# Shaping a minibinder for a dinitrogenase iron-molybdenum cofactor biosynthesis protein

An asparagine sits near the start of a helix in our target, a dinitrogenase iron-molybdenum cofactor biosynthesis protein, offering both side chain and backbone for hydrogen bonding. Nearby lie a second helix and a glycine-rich loop. Our 63-residue minibinder meets this site with two helices and a tail.

Target: MKIGISSTGKDLTATVDQRFGRCPYFLMVDTDTMHTTAVANRQAQAGGGAGIQAAQELANAGVHAVISGNVGPNAFRTLQAAGIEIITGVSGTAAEAVEQYQKGRLSSSQKPSVDSHHGARTEER

Starting binder: MNEEEEKTEQELKDELTIAFQVILILFRRRLREAGNPEGEAIVEALQEEVFEFFKKYFGLDDD

Here is the predicted structure of the unmutated complex.
Amino acid sequence: MKIGISSTGKDLTATVDQRFGRCPYFLMVDTDTMHTTAVANRQAQAGGGAGIQAAQELANAGVHAVISGNVGPNAFRTLQAAGIEIITGVSGTAAEAVEQYQKGRLSSSQKPSVDSHHGARTEER
Amino acid sequence: MNEEEEKTEQELKDELTIAFQVILILFRRRLREAGNPEGEAIVEALQEEVFEFFKKYFGLDDD
């Protein structure tokens, strides 16, 4: 089973990045073998569309689940429509995240991280 | 303008872009399942060009 993890660095000792579309790397982990490939996120510092592009690239890579800190509404919509499980609110190292995922200790998120498009106004929630 | 329960023009552009990208994701998946790597490579190139078009002309929102 292949999963994608937003990461601050190139291996599993790196921290899960809190930004799905702008993390510097995605770690592609085969949970059966633990084989891990780091893929640089070409859109990490680019303007608009980063979340859609990142989601598209993970979907095209064949991941079944995504682990990140936050996932905005455009990325969430793209991943969900592609049939990818979305897990947010994760911190710590990527290695810790994989372990928690394999132990069934992480839950799918039912909606995007709040406030991507309307965030400028700082609504109540 | 009263765009679909107060959606902004930018939100609609983003949604259209997502719809196209998802269609192409699913098409590539079907081609992989069919064992057609040449077809998948063609759709991959198309997907990249279509996304660059949307970035250029829609100014996609930063998620």

All structures and binding changes here come from computer prediction, not from laboratory measurement. Mutations are always in the binder, and target residues are marked as such. Each mutant is made from the running best, initially the starting design.

## The helical face and its borders

Q: Binder I18 rests against target I52, N74, R77 and T78, V22 against target T78 and A81, and F51 against target G49, I52 and Q53. Does I18F/V22P/F51L undermine the running best?

A: Yes, predicted binding falls sharply, and no reliable pose emerges. Proline probably disrupts helix 1, although the other mutations may contribute.

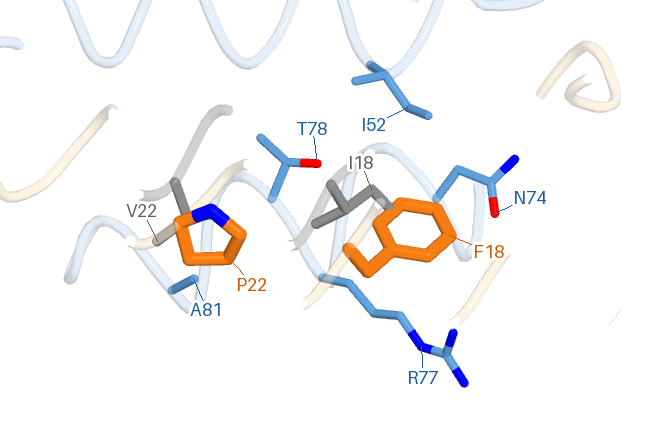
I18F and V22P beside target I52, N74, R77, T78 and A81, with old side chains gray, new ones orange and target residues blue. Each close-up shows one of several predicted models, with close polar atoms joined by dashes; a bond that most other predictions lack is treated as absent in the text.

Q: Binder R28 hydrogen-bonds to target N60, and L60, in the tail, lies against target G49. Is R28K/L60Q likely to hurt the interaction?

A: Yes, it is predicted to hurt. The lysine only grazes target N60, and the glutamine only brushes target G48, G49 and I52. Either loosened contact could be responsible.

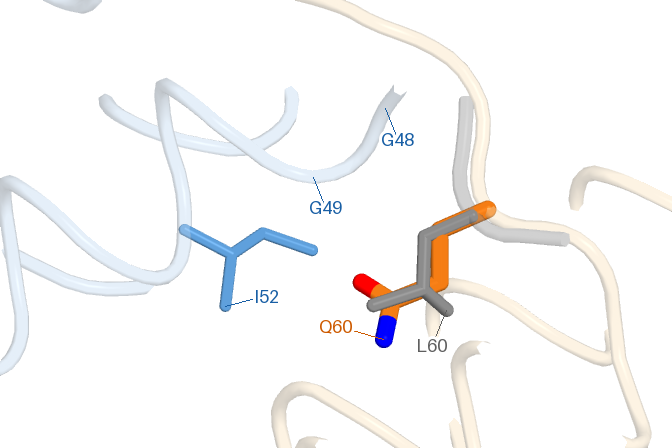
L60Q beside target G48, G49 and I52.

Q: Binder Q21 grazes target I52 and Q56, Q47 touches target Q56 and hydrogen-bonds to target N60, and L60 covers target G49. Does Q21R/Q47M/L60E hurt or help?

A: It hurts predicted binding badly, leaving the pose uncertain. Methionine cannot replace glutamine's hydrogen bond, and the new charges may suit these uncharged patches poorly.

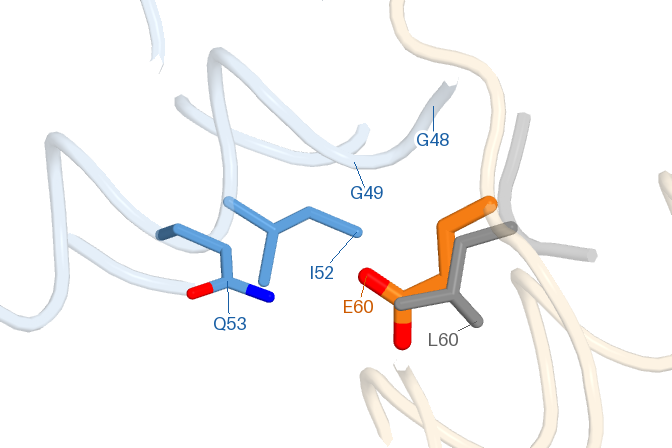
L60E beside target G48, G49, I52 and Q53.

Q: Binder D14 hydrogen-bonds to target N74, while F51, on helix 2, covers target G49, I52 and Q53. Does D14L/F51N undermine the fit?

A: Yes, severely in the prediction, with no dependable placement. A hydrogen-bonding residue turns greasy and a packing residue turns polar, both plausible mismatches.

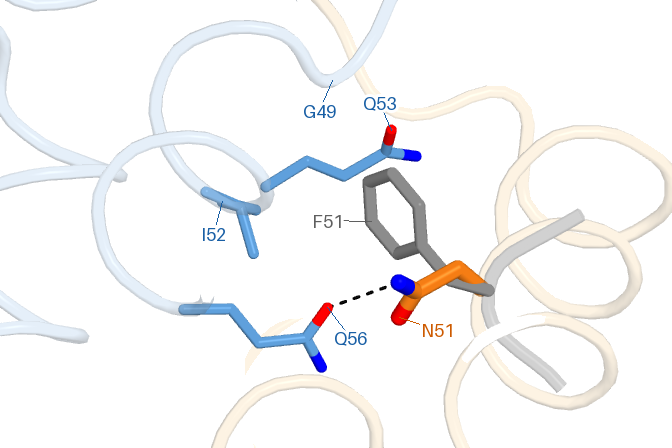
F51N beside target G49, I52, Q53 and Q56.

Q: Binder E15 forms a salt bridge with target R77, I18 nestles between target I52 and T78, and Q47 bonds to target N60. Is E15I/I18Q/Q47S likely to hurt?

A: Yes, computed binding is far worse and the pose unresolved. Burying a polar group at position 18 may be costly, but this mutant does not isolate it.

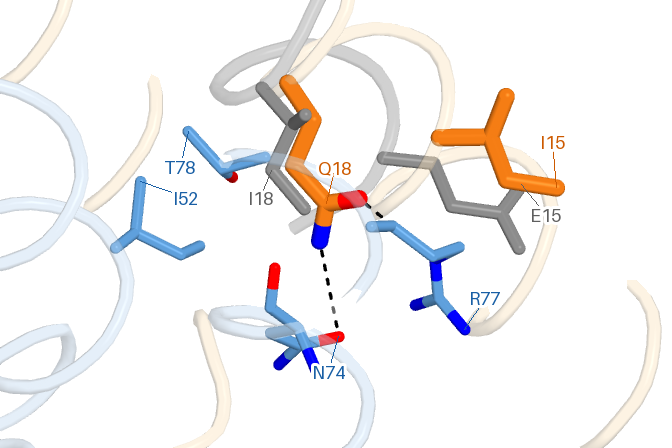
I18Q and E15I beside target I52, N74, R77 and T78.

## The tail and the middle of helix 1

Q: Binder E6 has no steady contact, while the terminal D63 touches target G51, G72 and N74 and bonds to the backbone of target N74 and A75. Does E6K/D63N hurt or help?

A: It helps predicted binding and becomes the running best. Binder N63 settles against target G72 and P73, and backbone-to-backbone hydrogen bonds join it to target A75 and binder D62 to target G51. Binder K6 finds no partner, so a better-seated tail is the likelier cause, though overall charge also changes.

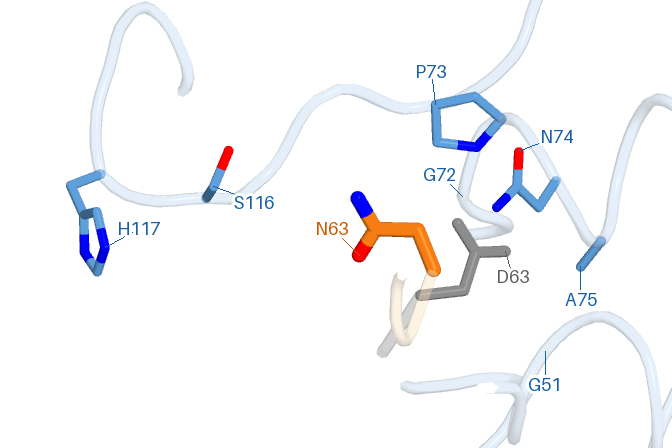
D63N beside target G51, G72, P73, N74 and A75.

Q: Binder K7 has no steady partner, Q21 skims target I52 and Q56, and R28 leans on target N60. Does K7D/Q21M/R28V undermine the running best?

A: No, it is predicted to build on it, and all three mutations carry forward. Binder M21 presses on target Q56, D7 reaches target A120, and V28 grazes target N60. Elsewhere, binder I25 gains target A82 and E48 forms a salt bridge with target R42. Flexible, nonpolar methionine may fill the interface better.

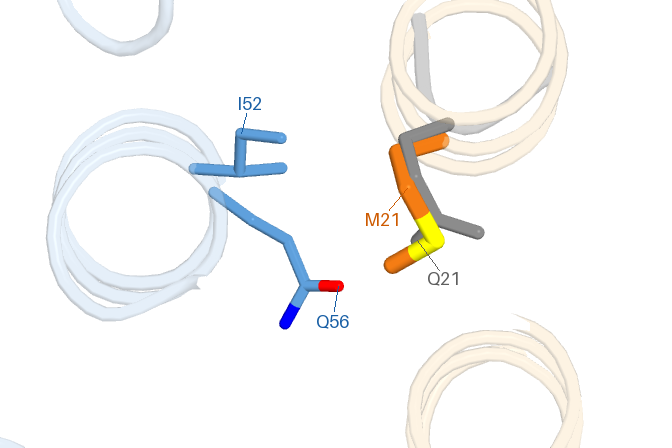
Q21M beside target I52 and Q56.

Q: Binder Q10 has no steady contact, E44 brushes target N60, and D62 forms a salt bridge with target R22. Is Q10M/E44S/D62S likely to hurt?

A: Yes, the predicted loss is large. Contacts at positions 10 and 44 are unchanged, but S62 merely grazes target G48, and binder N63 loses its contact with target P73 and bond to target A75. The tail seems to come loose.

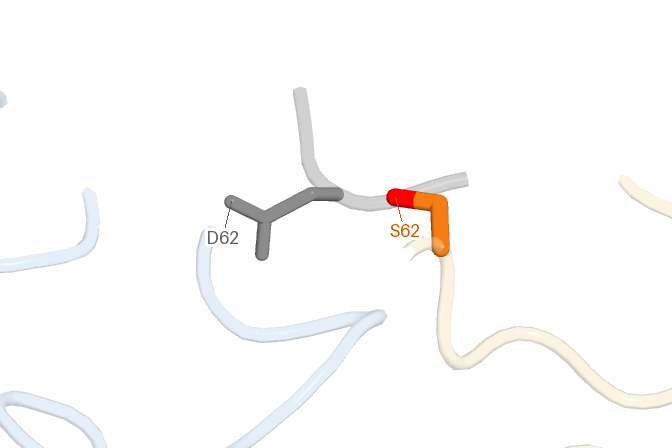
D62S, with the old binder laid onto the new pose and no target residue close enough to draw.

Q: Binder F51 covers target G49, I52 and Q53, D61 bonds backbone-to-backbone with target G49, and D62 pairs with target R22. Does F51L/D61A/D62P hurt or help?

A: Neither, by prediction, so the running best stays. Leucine retains only target Q53, alanine keeps the backbone bond, and proline's backbone bonds to target G51. Binder K55 gains hydrogen bonds to target Q43 and Q53. These bonds may offset the missing salt bridge and packing.

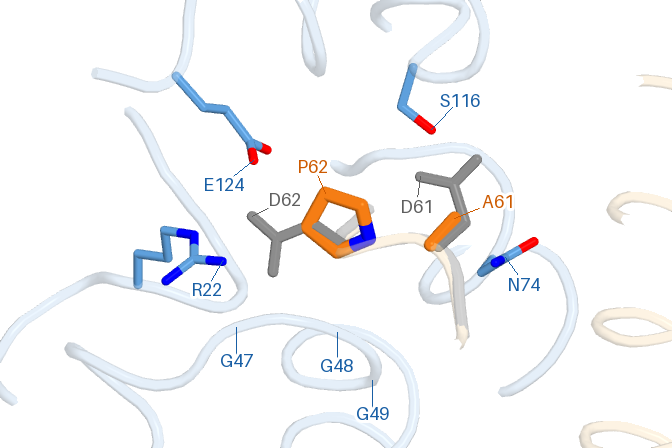
D62P and D61A beside target R22, G47, G48 and G49.

## Along both helices

Q: Binder Q10 lacks a partner, D14 bonds to target N74, and V22 sits against target T78 and A81. Does Q10R/D14H/V22K undermine the running best?

A: Yes, predicted binding weakens. Arginine finds no partner, histidine touches target N74 without the hydrogen bond, and lysine keeps only target A81. Binder M21 also leaves target Q56. These losses apparently outweigh a new salt bridge from binder E11 to target R77.

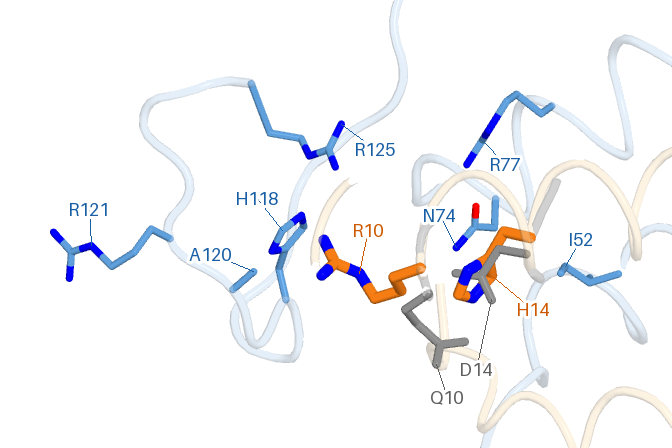
D14H and Q10R with target I52, N74, R77, H118 and R121.

Q: Binder I18 fits among target I52, N74, R77 and T78, I25 meets target Q56, A59 and A82, and D62 pairs with target R22. Is I18H/I25F/D62Q likely to hurt?

A: Yes, it is expected to hurt greatly, and no trustworthy pose results. Rings may fit poorly where the isoleucines sit, and the tail change could add to the damage.

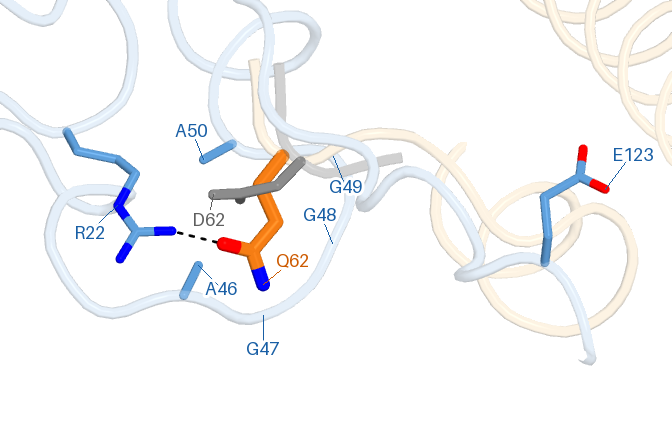
D62Q beside target R22 and the stretch from A46 to A50.

Q: On helix 2, binder Q47 engages target Q56 and N60. Binder E48 pairs with target R42 and bonds to target Q53, close to the like charge of target E57. Does Q47S/E48Y hurt or help?

A: It hurts modelled binding. Serine bonds to target Q56 and tyrosine rests on target E57, but the original polar links disappear, as does binder M21's packing. Easing the repulsion seems insufficient compensation.

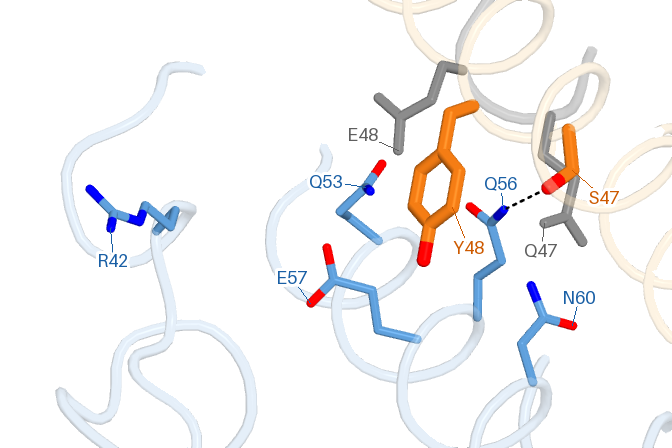
E48Y and Q47S beside target R42, Q53, Q56, E57 and N60.

Q: Binder Q47 bonds to target N60, while binder E48 and D62 pair with target R42 and R22, respectively. Does Q47Y/E48D/D62S undermine that arrangement?

A: Yes, predicted binding drops steeply. Tyrosine preserves the contacts with target Q56 and N60, but aspartate only grazes target Q53, and serine skims target R22 and the glycine-rich loop. Packing along helix 1 also thins. The shorter side chains probably cannot hold their partners.

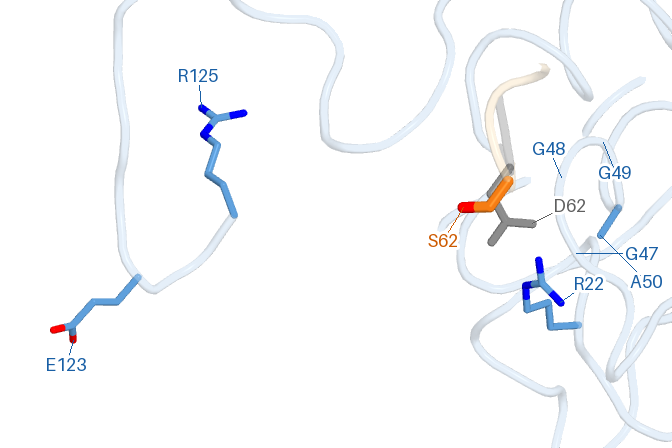
D62S beside target R22, G47, G48, G49 and A50.

## The rim and the central patch

Q: Binder E15 pairs with target R77, L26 has no steady contact, and K55 lies against target G47. Is E15L/L26F/K55R likely to hurt?

A: No, it is predicted to help, and becomes the running best. Leucine lies along target R77, whose salt bridge passes to binder E11, and phenylalanine brushes target A81. Arginine keeps target G47 and adds hydrogen bonds to target Q53 and the backbone of target G48. Its multiple donors plausibly suit this loop, though credit cannot be divided.

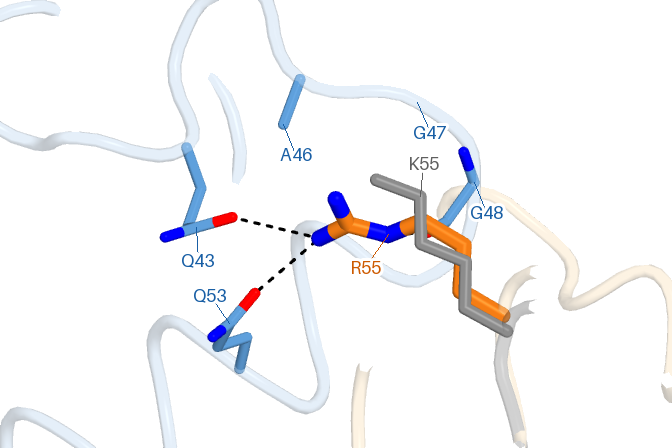
K55R beside target Q43, A46, G47, G48 and Q53.

Q: Binder L31 has no steady contact, F51 covers target G49, I52 and Q53, and D62 pairs with target R22. Does L31T/F51L/D62P hurt or help?

A: Neither: computed binding is about level, and the running best stays. Threonine has no partner, leucine keeps target Q53, and proline's backbone bonds to target R22. Binder L60 gains target G48, while binder E48 and N63 give up hydrogen bonding to target Q53 and N74, respectively. Proline may compensate by stiffening the tail.

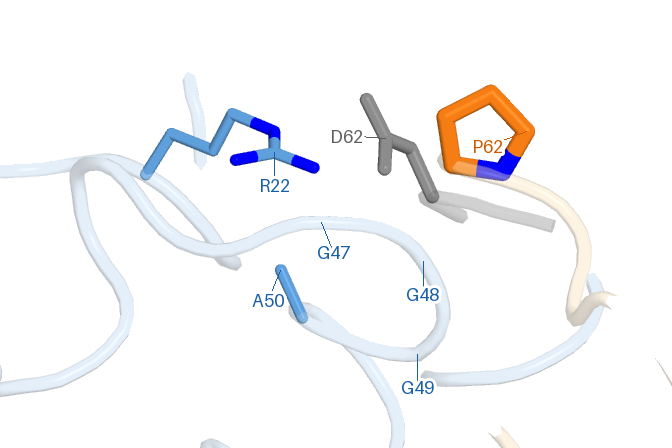
D62P beside target R22, G47, G48, G49 and A50.

Q: Binder T17 grazes target I52, M21 presses on target Q56, and E44 brushes target N60. Does T17V/M21R/E44D undermine the running best?

A: Yes, predicted binding is far poorer, with no settled pose. Both mutants carrying arginine at position 21 fare this way, suggesting that a bulky charge is unwelcome there.

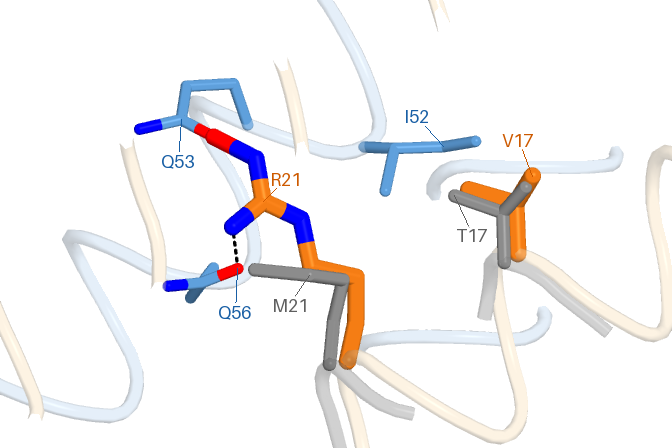
M21R and T17V beside target I52, Q53 and Q56.

Q: Binder D14 bonds to target N74, M21 meets target Q56, and R29 bonds to the backbone of target A82. Is D14L/M21L/R29L likely to hurt?

A: Yes, the expected loss is large, and the binder cannot be reliably placed. Leucine side chains cannot supply either hydrogen bond, which may leave helix 1 unanchored.

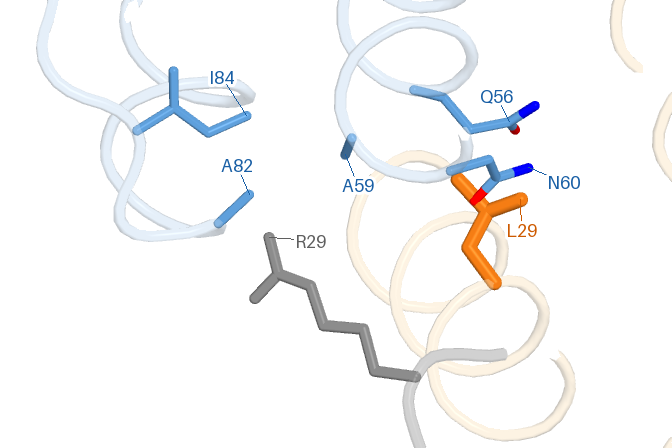
R29L, with the mutant laid onto the earlier design's pose, beside target Q56, A59, N60, A82 and I84.

## The whole interface

The overall best carries E6K/K7D/E15L/Q21M/L26F/R28V/K55R/D63N. It is predicted to bind far better than the start, with a confidently modelled interface.

Final binder: MNEEEKDTEQELKDLLTIAFMVILIFFVRRLREAGNPEGEAIVEALQEEVFEFFRKYFGLDDN

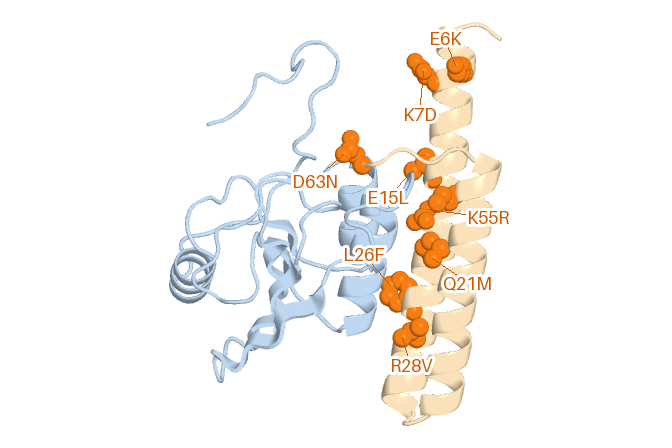
The final complex, with the target pale blue, the binder pale orange and side chains that differ from the start as orange spheres.

The predictions favor a nonpolar stripe of binder I18, M21, V22 and I25 against target I52, Q56, A59, T78 and A81. Around it they favor polar side chains with enough reach: D14 for target N74, R29 for the backbone of target A82, Q47 for target N60, and E48 for target R42. Binder E11 and L15 share target R77.

At the glycine-rich loop, they favor binder R55, phenylalanine or leucine at 51, and a tail seated by L60, backbone hydrogen bonds and a terminal asparagine. Position 62 accepts aspartate or proline.

Because mutations come in groups, the warnings are inferences. The predictions discourage proline within helix 1, charged or ring-bearing residues in the stripe, polar replacements at 18, 51 or 60, loss of the hydrogen bond at 14, shorter side chains at 47 or 48, and serine or glutamine at 62.